The target is the exodeoxyribonuclease 7 small subunit from Actinomycetes.

Target sequence: MSSKVAEEALGYEQARDELIEVVRRLEAGGTTLEESLALWERGEELAKVCRRWLDGARARLDAALAEEDEAGGESGTGGDSEGGSE

Starting minibinder sequence: SPERERLKILFKIAKKSLLELFPLPEKTAKKFERRFDKVEDKVLNDDGLTSKEKFKEVMDWSAKFLKKNLPDEDDDIIDLQIRLHIAKVNKLN

Here is the predicted structure of the unmutated complex.
């Protein structure tokens, strides 16, 4: 892409699969200290990628639900759930 | 002891990391912190556990708390992150 980001964003499945492999490698042992630190840093980055994907999906769902509420345009009986305030 | 103090630092790092990665509502986040600290204190005072077992027990508790309080999060990602923390501590200890 002509104005493309030098680093492609990982897809959710790719990030999750790589995180699984990182964790598996660390759990199995046999990595040097340097390898373990690199794997740990990569795993934290991958978890952030996965969270960003889920946040994006959640935001899209929230927007869709808000659009349904606008279409439904109903109000008037709220406030009975707590009753203590004025 | 140096080992106990190192473990406390690892708990602090893990707690901060989990709260940052898995945002909870403010009241629930404060509850997580208080209960995390209680579980941490309990295992630090359990002489029948190794340092690795102590860390794992707190992390296993953390996974259960997060899954129960974040039903919209992918449980597999929570579990993987928890396993990542456990694996890291096993390498450093």
């Amino acid at each position: 892409m002509s104005s493309k980001v030098a680093e492609e964003a990982l897809g959710y499945e790719q990030a999750r699969d790589e995180l699984i492999e990182v964790v598996r490698r660390l759990e199995a042992g046999g990595t040097t200290l340097e390898e373990s630190l690199a794997l740990w840093e990569r795993g934290e980055e991958l978890a952030k990628v996965c969270r960003r994907w889920l946040d994006g999906a959640r935001a899209r769902l929230d927007a869709a639900l808000a659009e349904e509420d606008e279409a439904g345009g109903e109000s008037g009986t709220g406030g009975d759930s707590e009753g203590g305030s004025e | 002891s140096p080992e106990r103090e190192r473990l406390k630092i690892l708990f602090k790092i893990a707690k901060k990391s989990l709260l940052e990665l898995f945002p909870l509502p403010e009241k629930t986040a404060k509850k997580f912190e208080r209960r995390f600290d209680k579980v941490e204190d309990k295992v630090l005072n359990d002489d029948g556990l190794t340092s690795k077992e102590k860390f794992k027990e707190v992390m296993d508790w953390s996974a259960k708390f997060l899954k129960k309080n974040l039903p919209d999060e992918d449980d597999d990602i929570i579990d993987l992150q928890i396993r990542l923390h456990i694996a890291k501590v096993n390498k450093l200890n």

All structures and all shifts in binding described here come from computation, and none has been measured.

## Variant 1: Lys88Phe

Problem: What does Lys88Phe, in binder helix 4, do to the starting design?

Solution: Predicted affinity is far higher, and this variant becomes the current lead. The lysine rests against target Trp40, whereas phenylalanine also reaches Ser36 and Leu37. An aromatic ring probably suits this largely nonpolar patch better than a charged side chain. Elsewhere, binder Ile13 now meets target Trp40, and binder Gln81 and His85 gain hydrogen bonds to target Glu44.

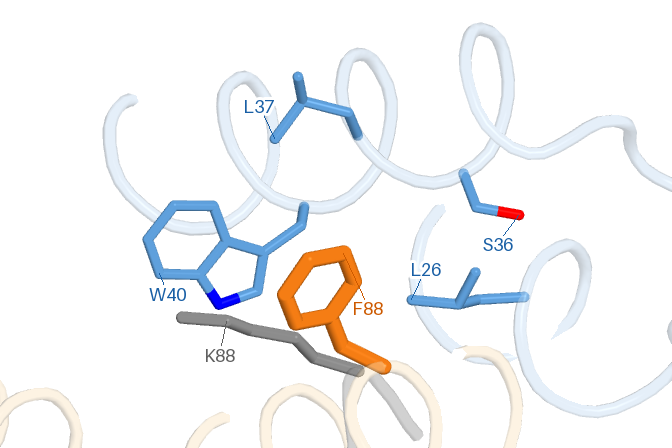
Lys88Phe, with the old side chain in gray, the new one in orange, and target Leu26, Ser36, Leu37 and Trp40 in blue. These views use one predicted model apiece and draw its polar contacts as dashes; only those that persist from model to model count as bonds in the text.

## Variant 2: Leu84His

Problem: How does the current lead respond to Leu84His in helix 4?

Solution: The variant is predicted to bind far worse, so leucine stays. Both side chains lie against target Val23, Trp40 and Gly43, and histidine adds a hydrogen bond to the Trp40 backbone. Burying a polar ring in this hydrophobic site likely costs more than that bond returns.

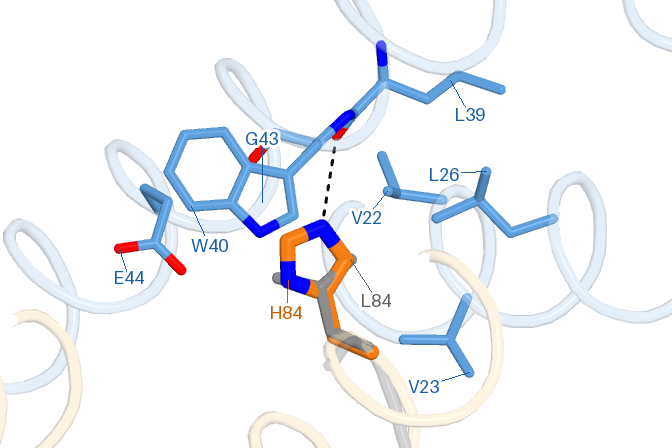
Leu84His among target Val23, Leu26, Trp40, Gly43 and Glu44.

## Variant 3: Leu21Arg+Phe88Asp

Problem: What follows from Leu21Arg+Phe88Asp, in helices 1 and 4?

Solution: This is a far poorer predicted binder, and neither mutation is kept. In the current lead, binder Leu21 touches target Ala47 and Lys48, while binder Phe88 covers target Ser36, Leu37 and Trp40. The variant cannot be placed reliably on the target, so its contacts are unknown. Charging two hydrophobic contact positions plausibly causes the loss, but this pair alone cannot apportion it.

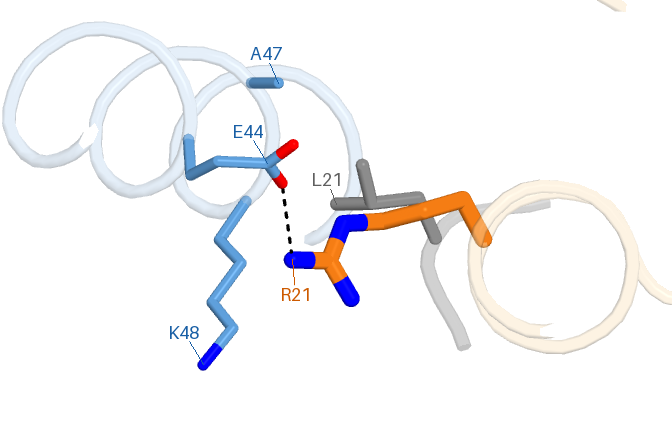
The Leu21Arg mutation of the pair, with target Glu44, Ala47 and Lys48.

## Variant 4: Leu21Arg

Problem: What does Leu21Arg do on its own?

Solution: The modelled interaction gets weaker, and the current lead stands. Leucine contacts target Ala47 and Lys48 and has a backbone hydrogen bond to Arg51. Arginine keeps Lys48 and gains a salt bridge and a hydrogen bond with target Glu44, but gives up Ala47 and Arg51. The new polar links apparently do not replace the nonpolar fit. The larger drop in variant 3 suggests that Phe88Asp does further harm there.

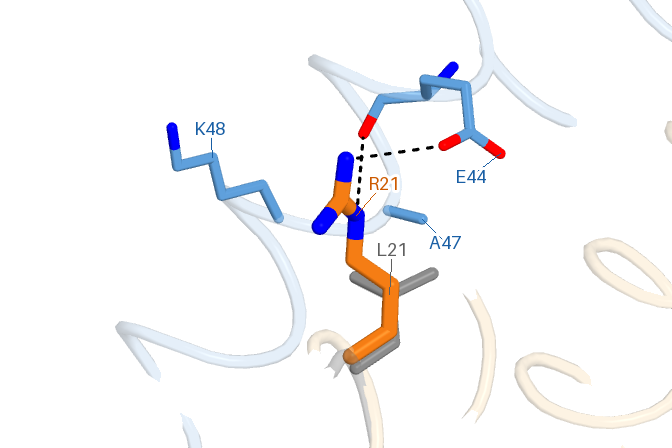
Leu21Arg beside target Glu44, Ala47 and Lys48.

## Variant 5: Phe88Leu

Problem: How does Phe88Leu in helix 4 compare with the current lead?

Solution: Predicted affinity is about the same, and phenylalanine is retained. Leucine reaches the same target residues, Ser36, Leu37 and Trp40. This suggests that the patch calls for a sizeable hydrophobic group, which need not be aromatic.

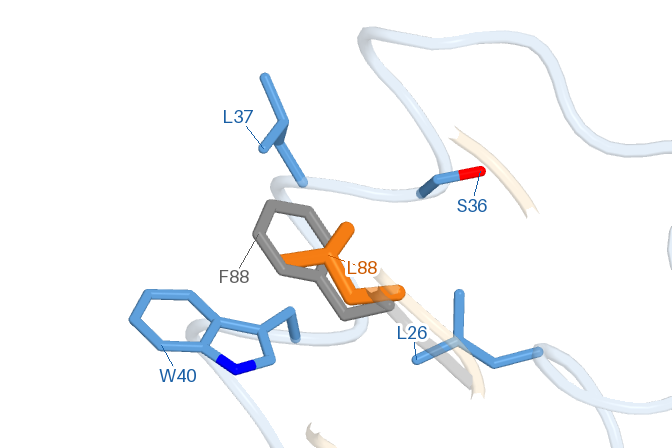
Phe88Leu with target Leu26, Ser36, Leu37 and Trp40.

## Variant 6: Glu20Gln

Problem: What happens when Glu20Gln removes a charge from helix 1?

Solution: The modelled interaction is essentially unchanged, so glutamate stays. Neither side chain holds a lasting contact with the target in this comparison, which may be why the charge matters little.

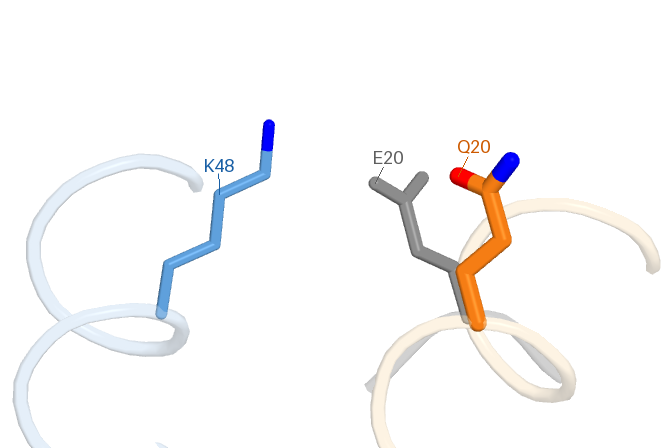
Glu20Gln shown with target Lys48.

## Variant 7: Ile77Thr

Problem: What is the effect of Ile77Thr in helix 4?

Solution: The variant is predicted to bind worse and is set aside. Isoleucine leans on target Arg16, while threonine only grazes target Tyr12. The hydrogen bond from binder Asp74 to that tyrosine also disappears. The smaller, more polar threonine probably cannot cover the nonpolar stem of the arginine as isoleucine does.

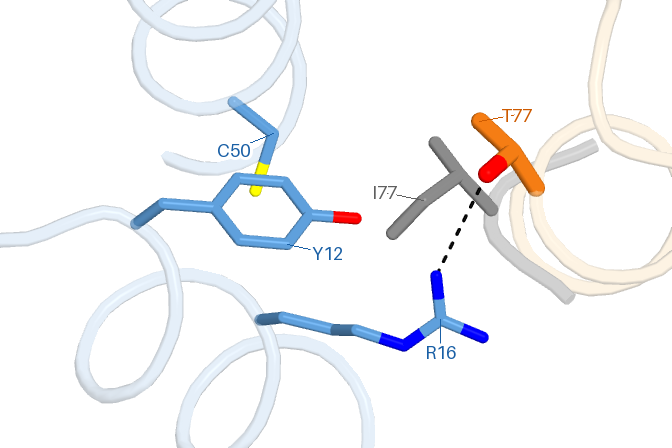
Ile77Thr near target Tyr12, Arg16 and Cys50.

## Variant 8: Leu21Ile

Problem: How does the design fare with Leu21Ile in helix 1?

Solution: It is a better predicted binder and becomes the current lead. Isoleucine keeps the contacts with target Ala47 and Lys48, though the backbone hydrogen bond to Arg51 is absent here. Target Arg51 exchanges its contact with binder Pro23 for one with Phe22. Binder Asp74 leaves target Tyr12 to form a salt bridge with Arg51, and binder Leu84 gains target Leu26. Branching closer to the backbone may settle the neighboring residues while keeping the site hydrophobic.

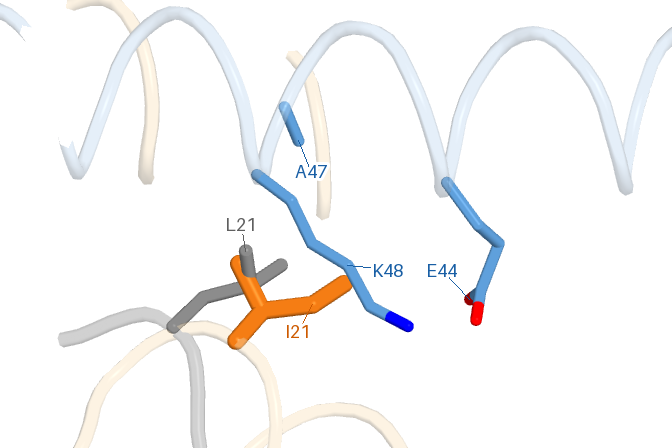
Leu21Ile next to target Glu44, Ala47 and Lys48.

## Variant 9: Leu84Phe

Problem: What comes of Leu84Phe in helix 4?

Solution: Predicted affinity is far lower, and leucine remains. It nestles among target Val23, Leu26, Trp40 and Gly43, whereas the phenylalanine variant yields no dependable bound arrangement. The reason can only be inferred, but together with Leu84His, the result suggests that this site accommodates rigid rings poorly.

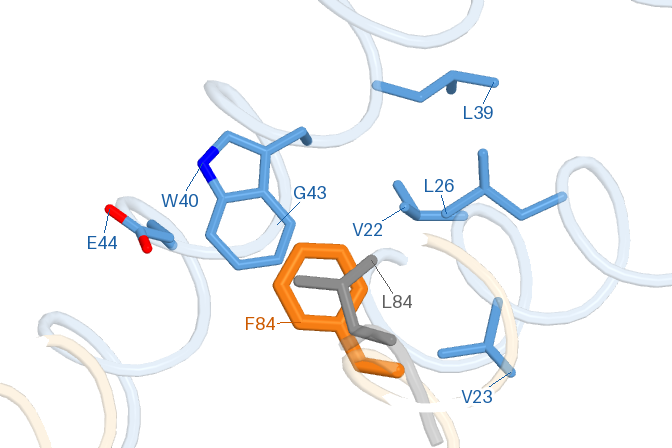
Leu84Phe amid target Val23, Leu26, Trp40 and Gly43.

## Variant 10: Asp74Met+Lys91Asn

Problem: What does Asp74Met+Lys91Asn, at opposite ends of helix 4, do?

Solution: The modelled interaction gets stronger, and both mutations join the current lead. At binder position 74, a salt bridge to target Arg51 gives way to methionine packing against Arg51 and Leu54. At position 91, lysine's hydrogen bond to the backbone of target Thr31 is replaced by asparagine's bonds to Thr31 and the Leu26 backbone. Binder Leu84 loses touch with target Leu26. Added nonpolar contact and a shorter hydrogen-bonding side chain could each help, but neither mutation can be credited alone.

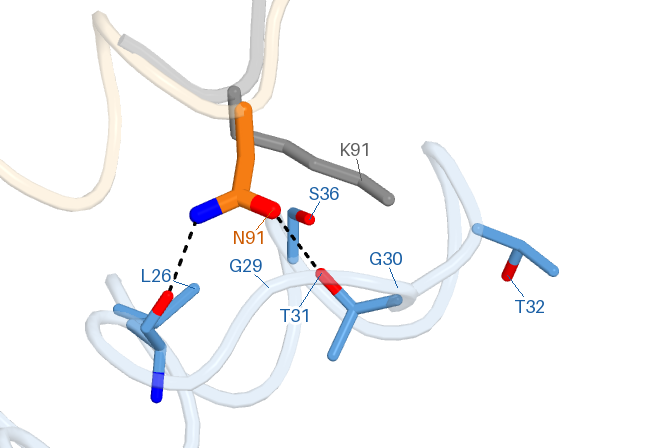
The Lys91Asn mutation of the pair, with target Leu26, Gly29, Gly30 and Thr31.

## Variant 11: Met74Asn

Problem: Where does Met74Asn in helix 4 leave the design?

Solution: It is about level by the score, and methionine is kept. Asparagine trades the packing against target Arg51 and Leu54 for a hydrogen bond to Arg51. Binder Glu73 takes up the contact with Leu54, while binder Pro71 loses target Arg58. These exchanges may offset one another, so position 74 does not seem to require a hydrophobic residue.

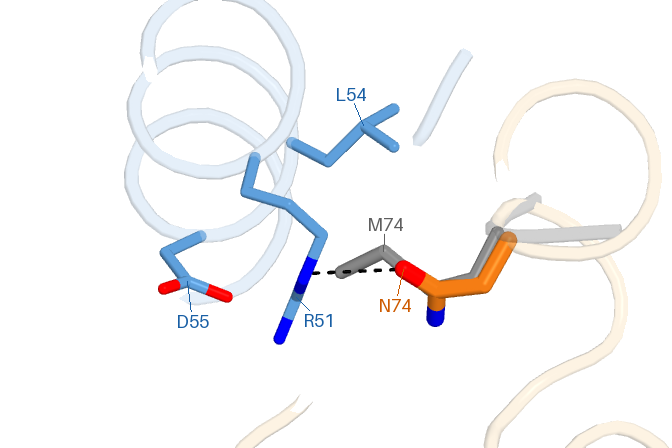
Met74Asn alongside target Arg51, Leu54 and Asp55.

## Variant 12: His85Ile

Problem: How does His85Ile in helix 4 affect predicted binding?

Solution: There is little difference, so histidine stays. Isoleucine still touches target Trp40 but cannot make histidine's hydrogen bond to Glu44. Binder Ser17 replaces Ile13 against the tryptophan, and binder Glu20 comes near the like charge of target Glu44. The hydrogen bond therefore appears dispensable.

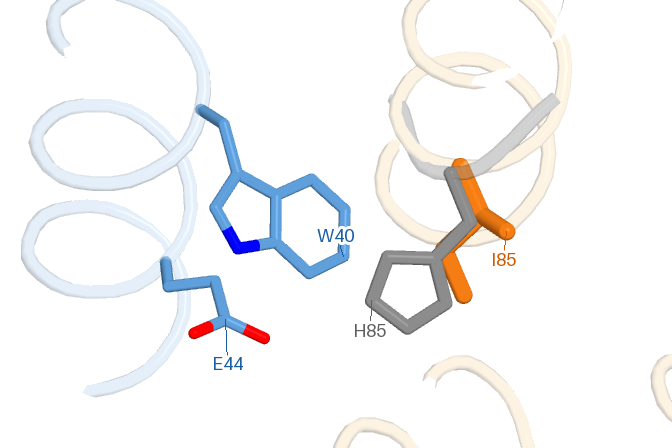
His85Ile with target Trp40 and Glu44.

## Variant 13: Phe22Glu+Leu70Trp

Problem: What is the result of Phe22Glu+Leu70Trp, both in binder loops?

Solution: The variant is inferior by the score, and both mutations are dropped. Binder Phe22 and Leu70 only brush target Arg51; glutamate does no more, and tryptophan finds no stable partner. Elsewhere, binder Ile21 loses target Ala47 and Lys48, while binder Gln81 gains Ala47. The loop changes may disturb how helix 1 sits, though their separate effects are unknown.

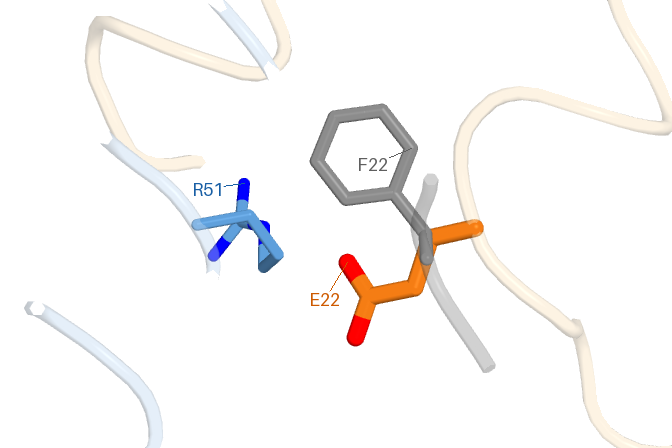
The Phe22Glu mutation of the pair, with target Arg51.

## Variant 14: Leu80Met

Problem: What does Leu80Met do in helix 4?

Solution: The variant is predicted to bind about as well as the current lead, which keeps leucine. Both residues sit against target Leu19 and Ile20, although with methionine binder Ile77 loses its contact with target Arg16. A flexible side chain of similar size seems to serve this hydrophobic surface equally well.

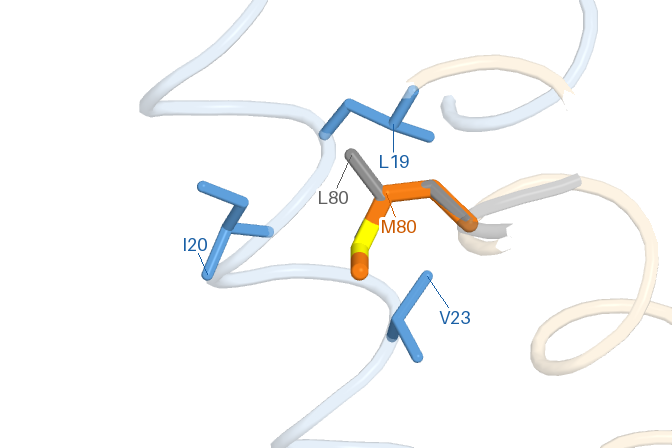
Leu80Met beside target Leu19, Ile20 and Val23.

## Variant 15: Leu70Gly

Problem: What happens when Leu70Gly removes a loop side chain?

Solution: Predicted affinity holds roughly steady, and the mutation is not adopted. Leucine makes only glancing contact with target Arg51, and glycine has no persistent contact, so there is probably little to lose. Elsewhere, binder Leu84 regains target Leu26.

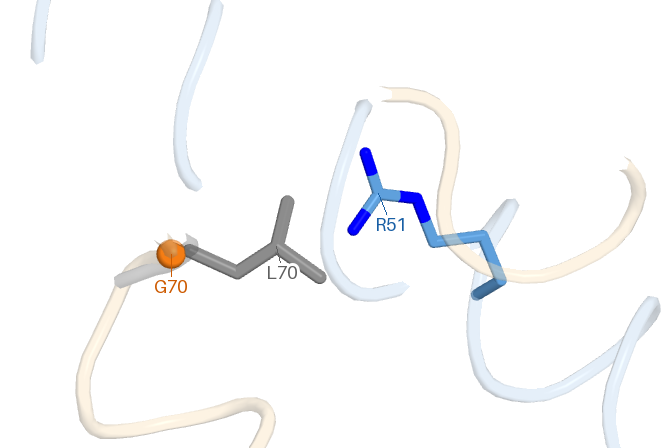
Leu70Gly shown with target Arg51.

## Variant 16: Leu84Met

Problem: How does Leu84Met in helix 4 turn out?

Solution: It is a comparable predicted binder, and leucine is retained. Methionine preserves the contacts with target Val23, Trp40, Gly43 and Glu44. Binder Leu80 gains target Val23, while binder Asn91 loses its hydrogen bond to target Thr31. Unlike the rings of histidine and phenylalanine, a pliable nonpolar chain can presumably adapt to the space that leucine fills.

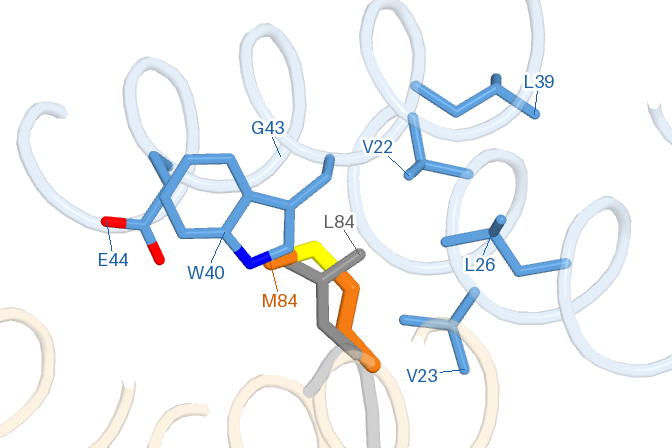
Leu84Met among target Val23, Trp40, Gly43 and Glu44.

## Variant 17: Asp76Glu

Problem: What is the effect of lengthening a helix 4 side chain with Asp76Glu?

Solution: The modelled interaction is much the same, so aspartate stays. Both acids form a salt bridge with target Arg16, and glutamate also lies against that residue. Binder Glu20 loses a salt bridge with target Lys48. The charge pairing at position 76 seems to work at either length.

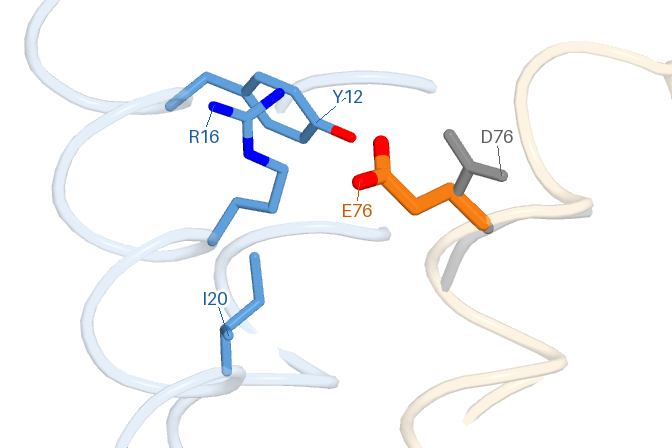
Asp76Glu near target Tyr12, Arg16 and Ile20.

## Variant 18: Asn91Gln

Problem: How does Asn91Gln, near the end of helix 4, compare?

Solution: It roughly ties with the current lead by the score and is not carried forward. Asparagine hydrogen-bonds to target Thr31 and the Leu26 backbone. Glutamine keeps the Thr31 bond, moves the backbone bond to Thr31 and touches target Gly29. This target loop apparently offers partners for either amide.

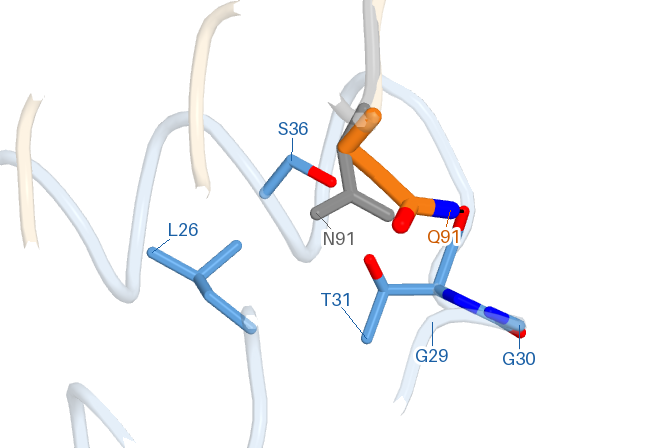
Asn91Gln with target Leu26, Gly29, Gly30 and Thr31.

## Variant 19: Phe88Leu

Problem: What does Phe88Leu do now that the current lead carries Ile21, Met74 and Asn91?

Solution: Predicted affinity is again about the same, and phenylalanine stays. Leucine contacts target Ser36 and Trp40 but this time misses Leu37, and binder Asn91 loses its bond to target Thr31. Hydrophobic cover around the tryptophan may be what matters most here.

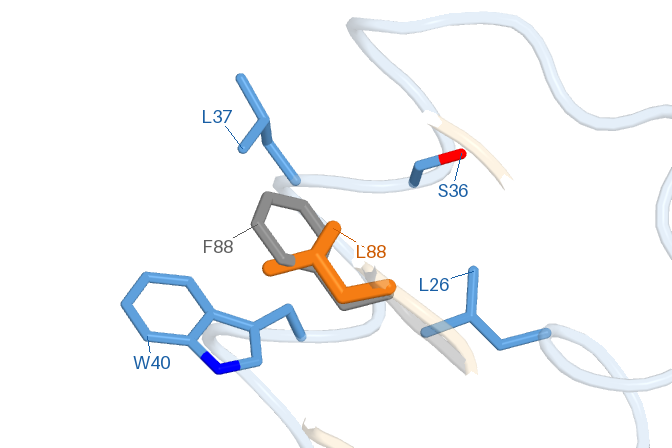
Phe88Leu beside target Leu26, Ser36, Leu37 and Trp40.

## What this target wants from a binder

The best design overall is variant 10, which carries Leu21Ile+Asp74Met+Lys88Phe+Lys91Asn. It is predicted to bind far better than the start, and its interface is modelled with confidence.

Final sequence: SPERERLKILFKIAKKSLLEIFPLPEKTAKKFERRFDKVEDKVLNDDGLTSKEKFKEVMDWSAKFLKKNLPDEMDDIIDLQIRLHIAFVNNLN

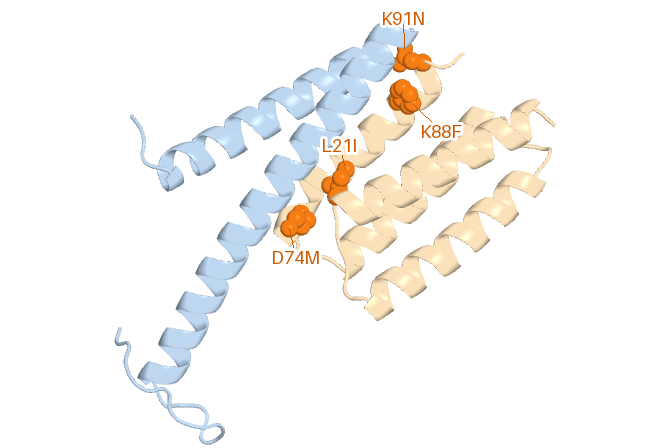
The whole final complex, with the target in pale blue, the binder in pale orange and the side chains that differ from the start as orange spheres.

The predictions favor a hydrophobic face on binder helix 4, supported by helix 1. Position 88 suits phenylalanine or leucine against the patch around target Trp40. Position 84 suits leucine or methionine among target Val23, Trp40 and Gly43, and position 80 accepts the same pair against target Leu19 and Ile20. Isoleucine is the best residue tried at position 77, by target Arg16, and at position 21, by target Ala47 and Lys48.

The edges allow more choice. Either acid at binder position 76 pairs with target Arg16, either amide at 91 bonds to target Thr31, and methionine or asparagine at 74 meets target Arg51. Binder positions 20, 70 and 85 tolerate the single mutations tried.

The predictions argue against rings at binder position 84, charge at 88, arginine at 21, threonine at 77 and the loop pair Phe22Glu+Leu70Trp. At the central positions, they favor a well-fitting nonpolar side chain over an extra hydrogen bond or salt bridge.